The target is a cupin domain-containing protein from Bacillales.

Target sequence: MKIFNFNKQYGKKVTHFNSDFILSRVMQMTGQAQVSWMHLEENGLIGYHEAKVPQVLLVVKGRGWVRAGEKELKIEAGEAVYWERGEWHETRTESGLTAIAIESADSDPEILTEESGEIRGV

Starting binder sequence: NRMFDRMDRELRRSFKEYDSAASRFLYRLFRQAVRRGNYYLALQLFVAIFMVMAEISGDEELLREARELYEEGRRELQ

The predicted pose of the binder on its target:
Amino acid sequence: MKIFNFNKQYGKKVTHFNSDFILSRVMQMTGQAQVSWMHLEENGLIGYHEAKVPQVLLVVKGRGWVRAGEKELKIEAGEAVYWERGEWHETRTESGLTAIAIESADSDPEILTEESGEIRGV
Amino acid sequence: NRMFDRMDRELRRSFKEYDSAASRFLYRLFRQAVRRGNYYLALQLFVAIFMVMAEISGDEELLREARELYEEGRRELQ
Repeated sequence: MKIFNFNKQYGKKVTHFNSDFILSRVMQMTGQAQVSWMHLEENGLIGYHEAKVPQVLLVVKGRGWVRAGEKELKIEAGEAVYWERGEWHETRTESGLTAIAIESADSDPEILTEESGEIRGV
Repeated sequence: NRMFDRMDRELRRSFKEYDSAASRFLYRLFRQAVRRGNYYLALQLFVAIFMVMAEISGDEELLREARELYEEGRRELQ
């Protein structure tokens, strides 16, 4: 059993894929889903990389841009983006953002969005 | 499931004070996960909703409450 501290000061700085953000996992679970906090300061970046499983990124505070290939969209607090398995994507901010990432091999985007209508796709 | 009914009641109670678009989005996913029997995802979403509420409100006591309910829920899924 591993205890996770959700405080930002105990988060892990991530530099993979030329990234600059702090990661805090909500909990570690095998084989089903992973929910994580991502905190990006000014000029922060979740560098361009491939989604290994379907992923939702929900912005909690702040604003930025999400990109898949040549398509880039603004995203701000209260909005979410969905990426399919295999989709290369990037998230960036100028002024900072805080987000929740939901990663699950079993996610069906139509089921996840059927009742909300708020997920923005690329 | 009595555990997820209790979690749902706690969330609805908390929305009276800590309402936000992000927490409501996660709540919809939580209910969907419960309906589909994806209880491990539902448990993570439950915790994430309180984390969002705490982040927006600045009320870190919400994280302690979420941890207690998370540990109870995890034990029942074992």

Every structure and effect described here is a computed prediction, and none comes from a binding measurement.

## Mutant 1: V52Y and E55Y

Introduced into this binder, V52Y and E55Y are a large predicted setback for binding. In the starting design, which is the first baseline, V52 rests against the target's W37 and V60, while E55 touches W37 and holds K61 through a salt bridge and a backbone hydrogen bond. The mutant has no reliable docked position. Bulky rings may crowd this patch, and tyrosine cannot supply the charge that pairs with lysine.

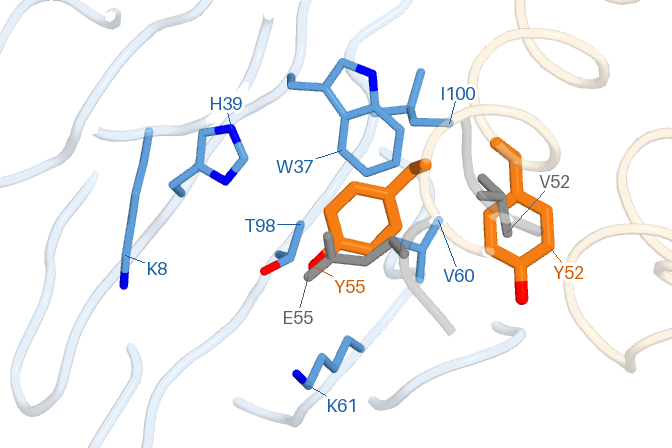
V52Y and E55Y near target W37, V60 and K61, with old side chains in gray, new ones in orange and target residues in blue. Only one of the repeated predictions is pictured each time, with dashes for its possible hydrogen bonds; the text goes by what most predictions agree on, which may be fewer bonds.

## Mutant 2: R35Q

R35Q is probably a wash for binding. The arginine, on the binder's second helix, forms a salt bridge with target E115, whereas glutamine finds no lasting partner. A few packing contacts elsewhere also lapse. The bridge seems dispensable, as solvent-exposed ion pairs often are. The baseline stays.

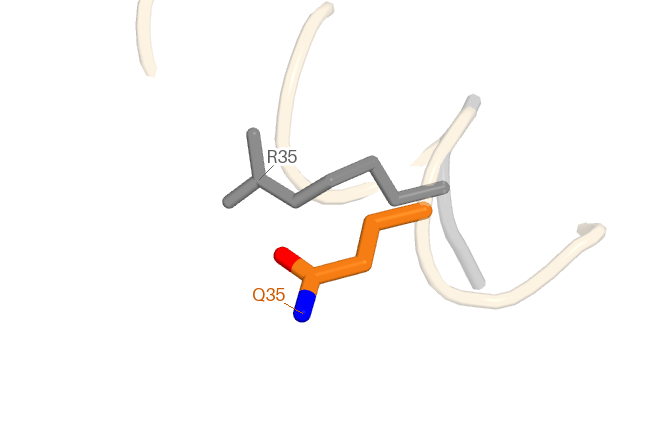
R35Q, with the old binder superimposed on the new pose and no target residue near enough to draw.

## Mutant 3: R36N and Y40D

The computed consequence of R36N and Y40D for complex formation is little or no difference. Binder R36 lies against target I111, and Y40, on the third helix, against target M29 and Q32. Neither shorter replacement keeps a steady contact, and the binder shifts. The original contacts appear nonessential, and the baseline is unchanged.

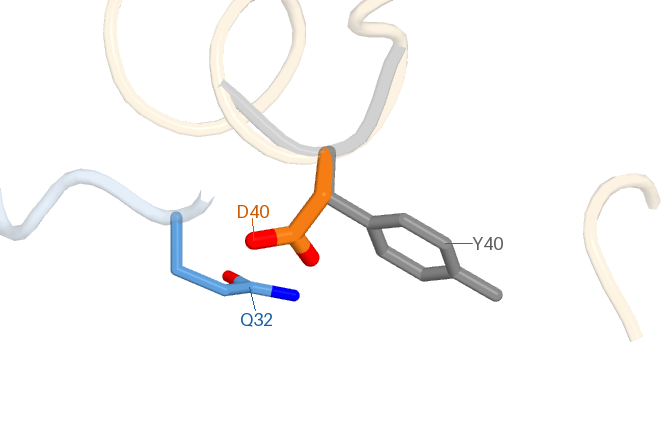
Y40D near target Q32, with the old binder superimposed on the new pose.

## Mutant 4: Q44I

In the presence of Q44I, predicted binding is diminished. The glutamine, on the third helix, packs against target M27, M29 and V35 and hydrogen-bonds to the backbone of A33 and V35. Isoleucine preserves that packing but has no polar group to make the bonds. Although neighboring contacts also rearrange, the likely lesson is that hydrophobic contact cannot replace an amide matched to the target's backbone. Q44 stays.

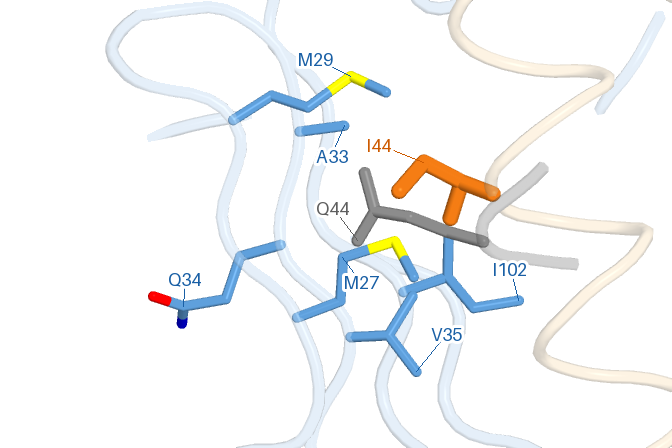
Q44I among target M27, M29, A33 and V35.

## Mutant 5: L41Q

With L41Q, the binder is expected to bind far less tightly. The baseline leucine, also on the third helix, touches target A33, close to V35 and I102. With glutamine there, no dependable complex emerges. A polar amide probably gives up its water without finding partners among these nonpolar side chains. The substitution is dropped.

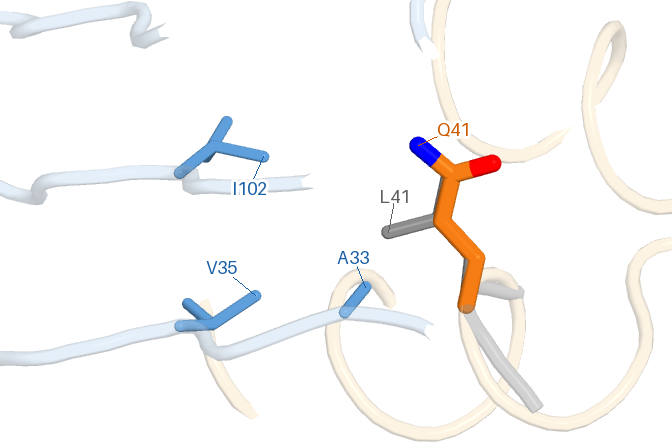
L41Q near target A33, V35 and I102, with the mutant overlaid on the baseline pose.

## Mutant 6: R64E and Y70A

Introduced together, R64E and Y70A are a predicted improvement for binding. Both lie on the fourth helix. Position 64 has no steady target contact before or after, and alanine at 70 still touches target M27, as tyrosine does. Binder A48 gains contact with target V26, and R67 with F6, while V47 leaves F6 and E55 loses its backbone bond to K61. A smaller residue may let the helix settle differently, but neither substitution can be credited alone. Both enter the baseline.

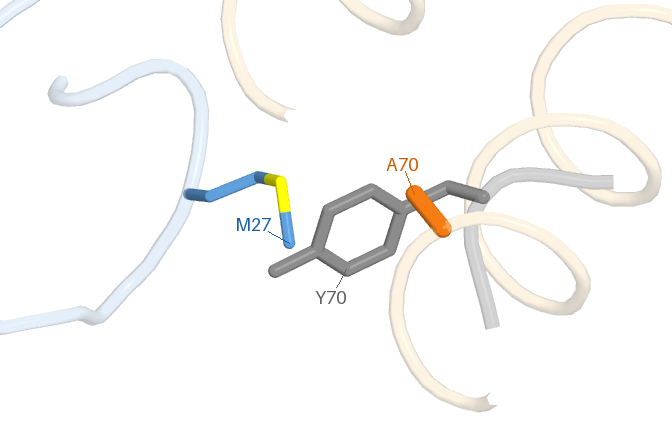
Y70A beside target M27.

## Mutant 7: L26M and Q44E

L26M with Q44E means a probable severe impairment of binding. Binder L26, on the second helix, packs against target L58 and I100, and Q44 bonds to the backbone of target A33 and V35. The mutant cannot be placed with confidence. Glutamate resembles glutamine in shape but is charged and lacks its hydrogen-bond donor, which could explain the loss, though the more flexible methionine may contribute. Neither is kept.

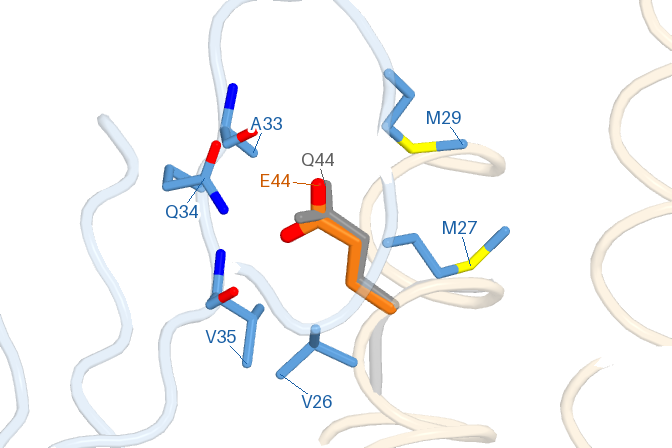
Q44E near target M29, A33 and V35, with the mutant overlaid on the baseline pose.

## Mutant 8: N38H and L45E

For complex formation, the predicted consequence of N38H and L45E is a large loss. In the baseline, the loop residue N38 hydrogen-bonds to target D106, and L45 on the third helix meets target I102. The mutant's placement is uncertain. Burying a carboxylate against isoleucine is a plausible cause, although histidine may also disturb the loop. The baseline stands.

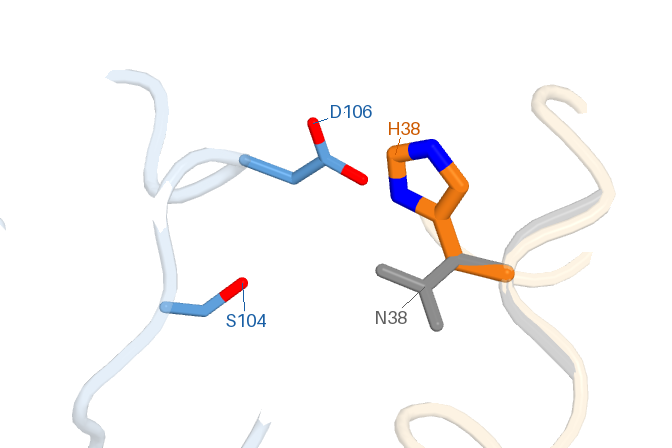
N38H near target S104 and D106, with the mutant overlaid on the baseline pose.

## Mutant 9: F25K and R67Y

In the presence of F25K and R67Y, modelled binding appears greatly diminished. F25, on the second helix, nestles among target L58, A80, L112 and S116, while R67 lies against target F6. No convincing docked arrangement remains. Lysine would bring a charge into a largely hydrophobic patch, but its effect cannot be separated from that of the tyrosine. Both are discarded.

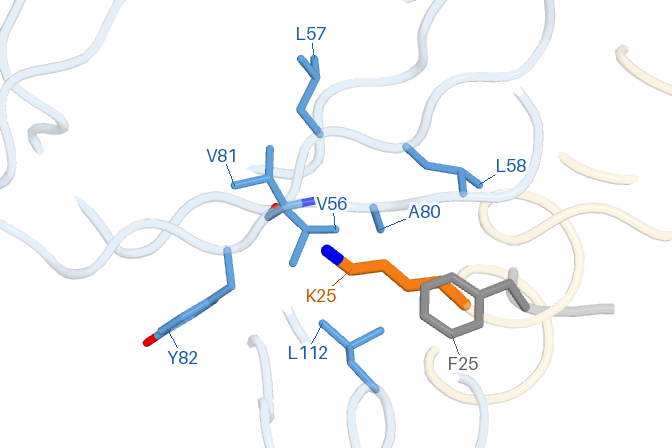
F25K near target V56, L58, A80 and L112, with the mutant overlaid on the baseline pose.

## Mutant 10: Y40H and E71D

With Y40H and E71D, the binder is expected to bind about as tightly as the baseline. Histidine takes over the tyrosine's packing against target M29, and either acid at binder position 71 only grazes target M27. Exchanging ring for ring and acid for acid leaves the contacts much as they were. Neither substitution is carried forward.

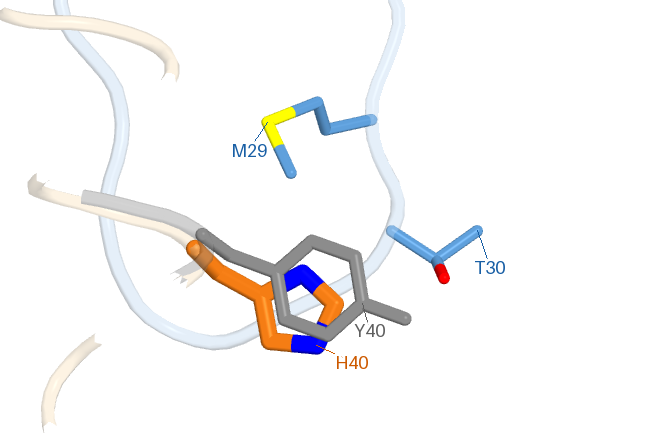
Y40H beside target M29 and T30.

## Mutant 11: E55R and E71V

Introduced into the baseline, E55R and E71V are a major predicted setback. Binder E55 touches target W37 and pairs with K61, whereas E71 merely brushes M27. The mutant has no trustworthy pose. Arginine would turn the attraction to K61 into repulsion, making it the likelier cause, although valine is not tested alone. Both glutamates stay.

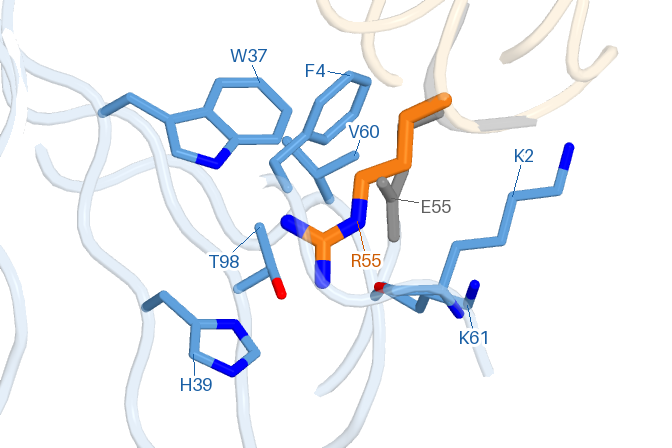
E55R near target W37, V60 and K61, with the mutant overlaid on the baseline pose.

## Mutant 12: L41F

L41F is a probable wash against this target. Where leucine touches only target A33, phenylalanine also reaches V35 and I102. The binder shifts, however, and its F25 loses contact with target A80. The site seems to accept a larger hydrophobic group, but broader contact brings no clear predicted gain. The baseline keeps leucine.

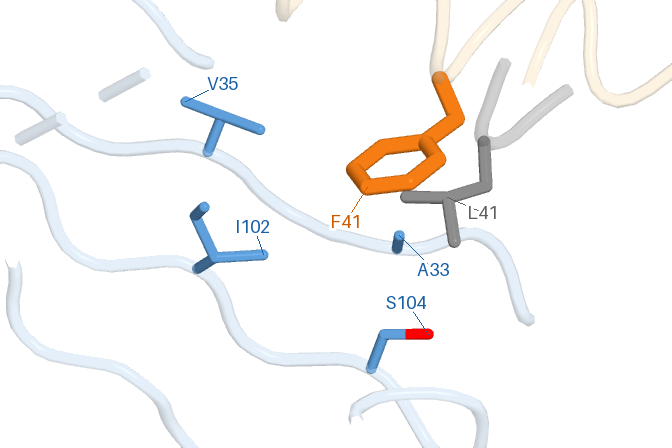
L41F among target A33, V35 and I102.

## Mutant 13: F15L and L41F

The computed consequence of F15L with L41F is a gain in complex formation. F41 again spans target A33, V35 and I102, while position 15, on the first helix, has no steady target contact in either form. Binder Q44 adds a hydrogen bond to target Q34, V47 meets F6 and I56 meets V60, though some other packing is lost. Since L41F alone is neutral, F15L appears to matter in this pairing, perhaps through the binder's own packing; the contacts do not show how. Both join the baseline.

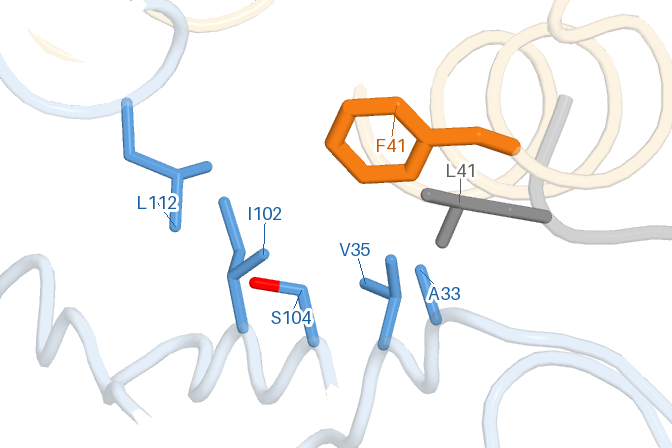
L41F near target A33, V35, I102 and L112.

## Mutant 14: Y40S

In the presence of Y40S, predicted binding is enhanced. Tyrosine leans on target M29, whereas serine hydrogen-bonds to the backbone of T30. Binder V52 also gains contact with target I100, and E55 with V60. The earlier mutants carrying aspartate or histidine here show neither this bond nor a gain, which suggests that a short hydroxyl suits this target loop. The mutant becomes the baseline.

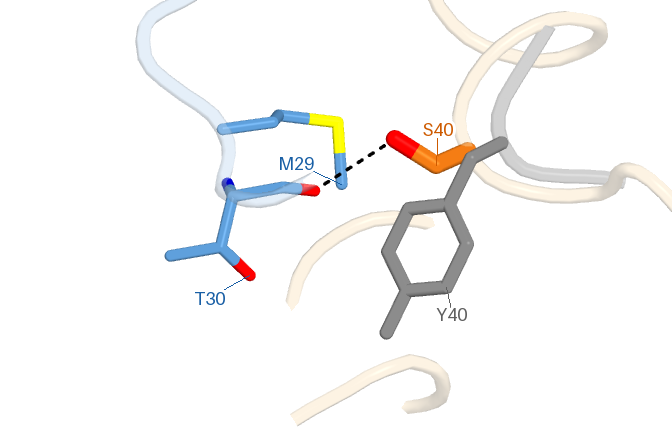
Y40S beside target M29 and T30.

## Mutant 15: R12E and M51F

With R12E and M51F, the binder is expected to bind less tightly. Position 12, on the first helix, makes no lasting target contact either way. M51 fits among target F6, V26 and W37, but phenylalanine misses V26, and binder Q44 loses its bond to target Q34. A rigid ring may fit less well than flexible methionine, though the charge reversal could also matter. Neither is retained.

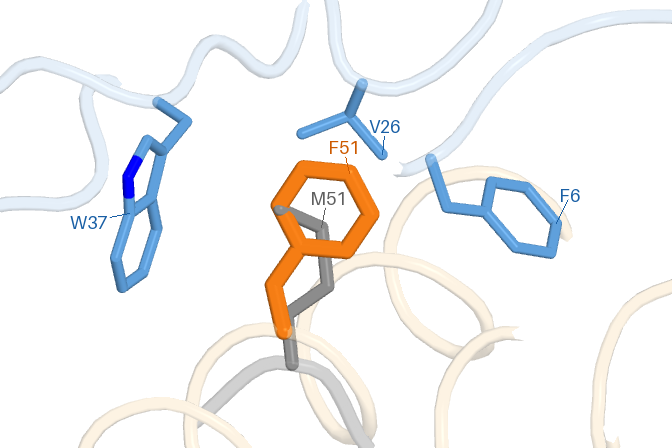
M51F among target F6, V26 and W37.

## Mutant 16: R36P and V52A

Introduced into this binder, R36P and V52A are a large predicted setback. R36 only skims target D106 and I111, while V52 sits against target V60 and I100. The mutant finds no well-defined position on the target. Proline could distort the second helix, and alanine could leave a hydrophobic gap. The two effects are not separated, and the baseline stands.

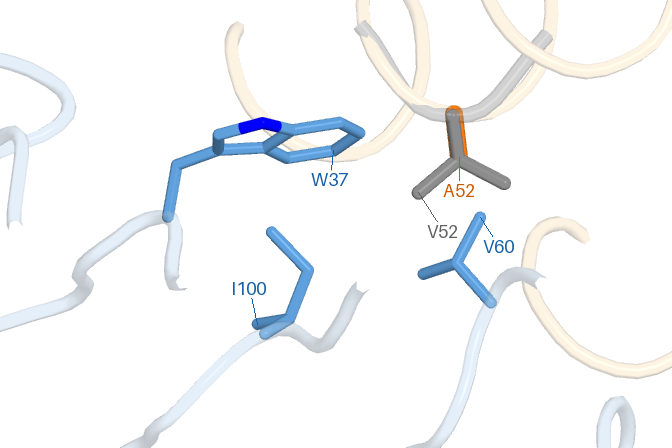
V52A near target W37, V60 and I100, with the mutant overlaid on the baseline pose.

## The resulting design

The best design is mutant 14, which carries F15L, Y40S, L41F, R64E and Y70A. Its interface is confidently modelled, and it is predicted to bind far better than the starting binder.

Final binder sequence: NRMFDRMDRELRRSLKEYDSAASRFLYRLFRQAVRRGNYSFALQLFVAIFMVMAEISGDEELLEEARELAEEGRRELQ

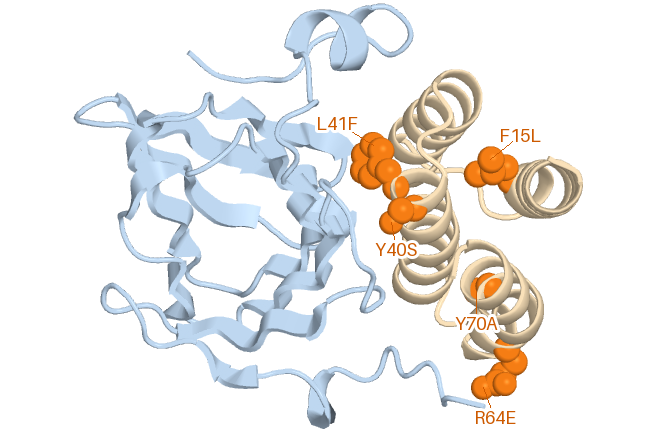
The final complex, with the target in pale blue, the binder in pale orange and the substituted side chains as orange spheres.

## What the target wants

The predictions favor a broad hydrophobic face on the binder's second and third helices. A22, F25, L26 and L29 cover target V56, L58, I100 and L112. Leucine or phenylalanine at binder position 41 meets target A33, with the ring also reaching V35 and I102. Binder V47, M51, V52 and I56 supply aliphatic or flexible side chains to the surface formed by target F4, F6, V26, W37, V60 and I100.

They also favor precisely placed polar groups: a glutamine at binder position 44 for the backbone of target A33 and V35, a serine at 40 for the backbone of T30, and an acid at 55 for K61. Binder R35 and the large ring at 70 appear dispensable.

The clearest things to avoid, each tested alone, are a polar amide at 41 and the loss of the amide at 44. Paired substitutions also caution, less directly, against charges at 25, 44 or 45, loss of the acid at 55, a ring at 51, a much larger or smaller residue at 52, and proline in the second helix.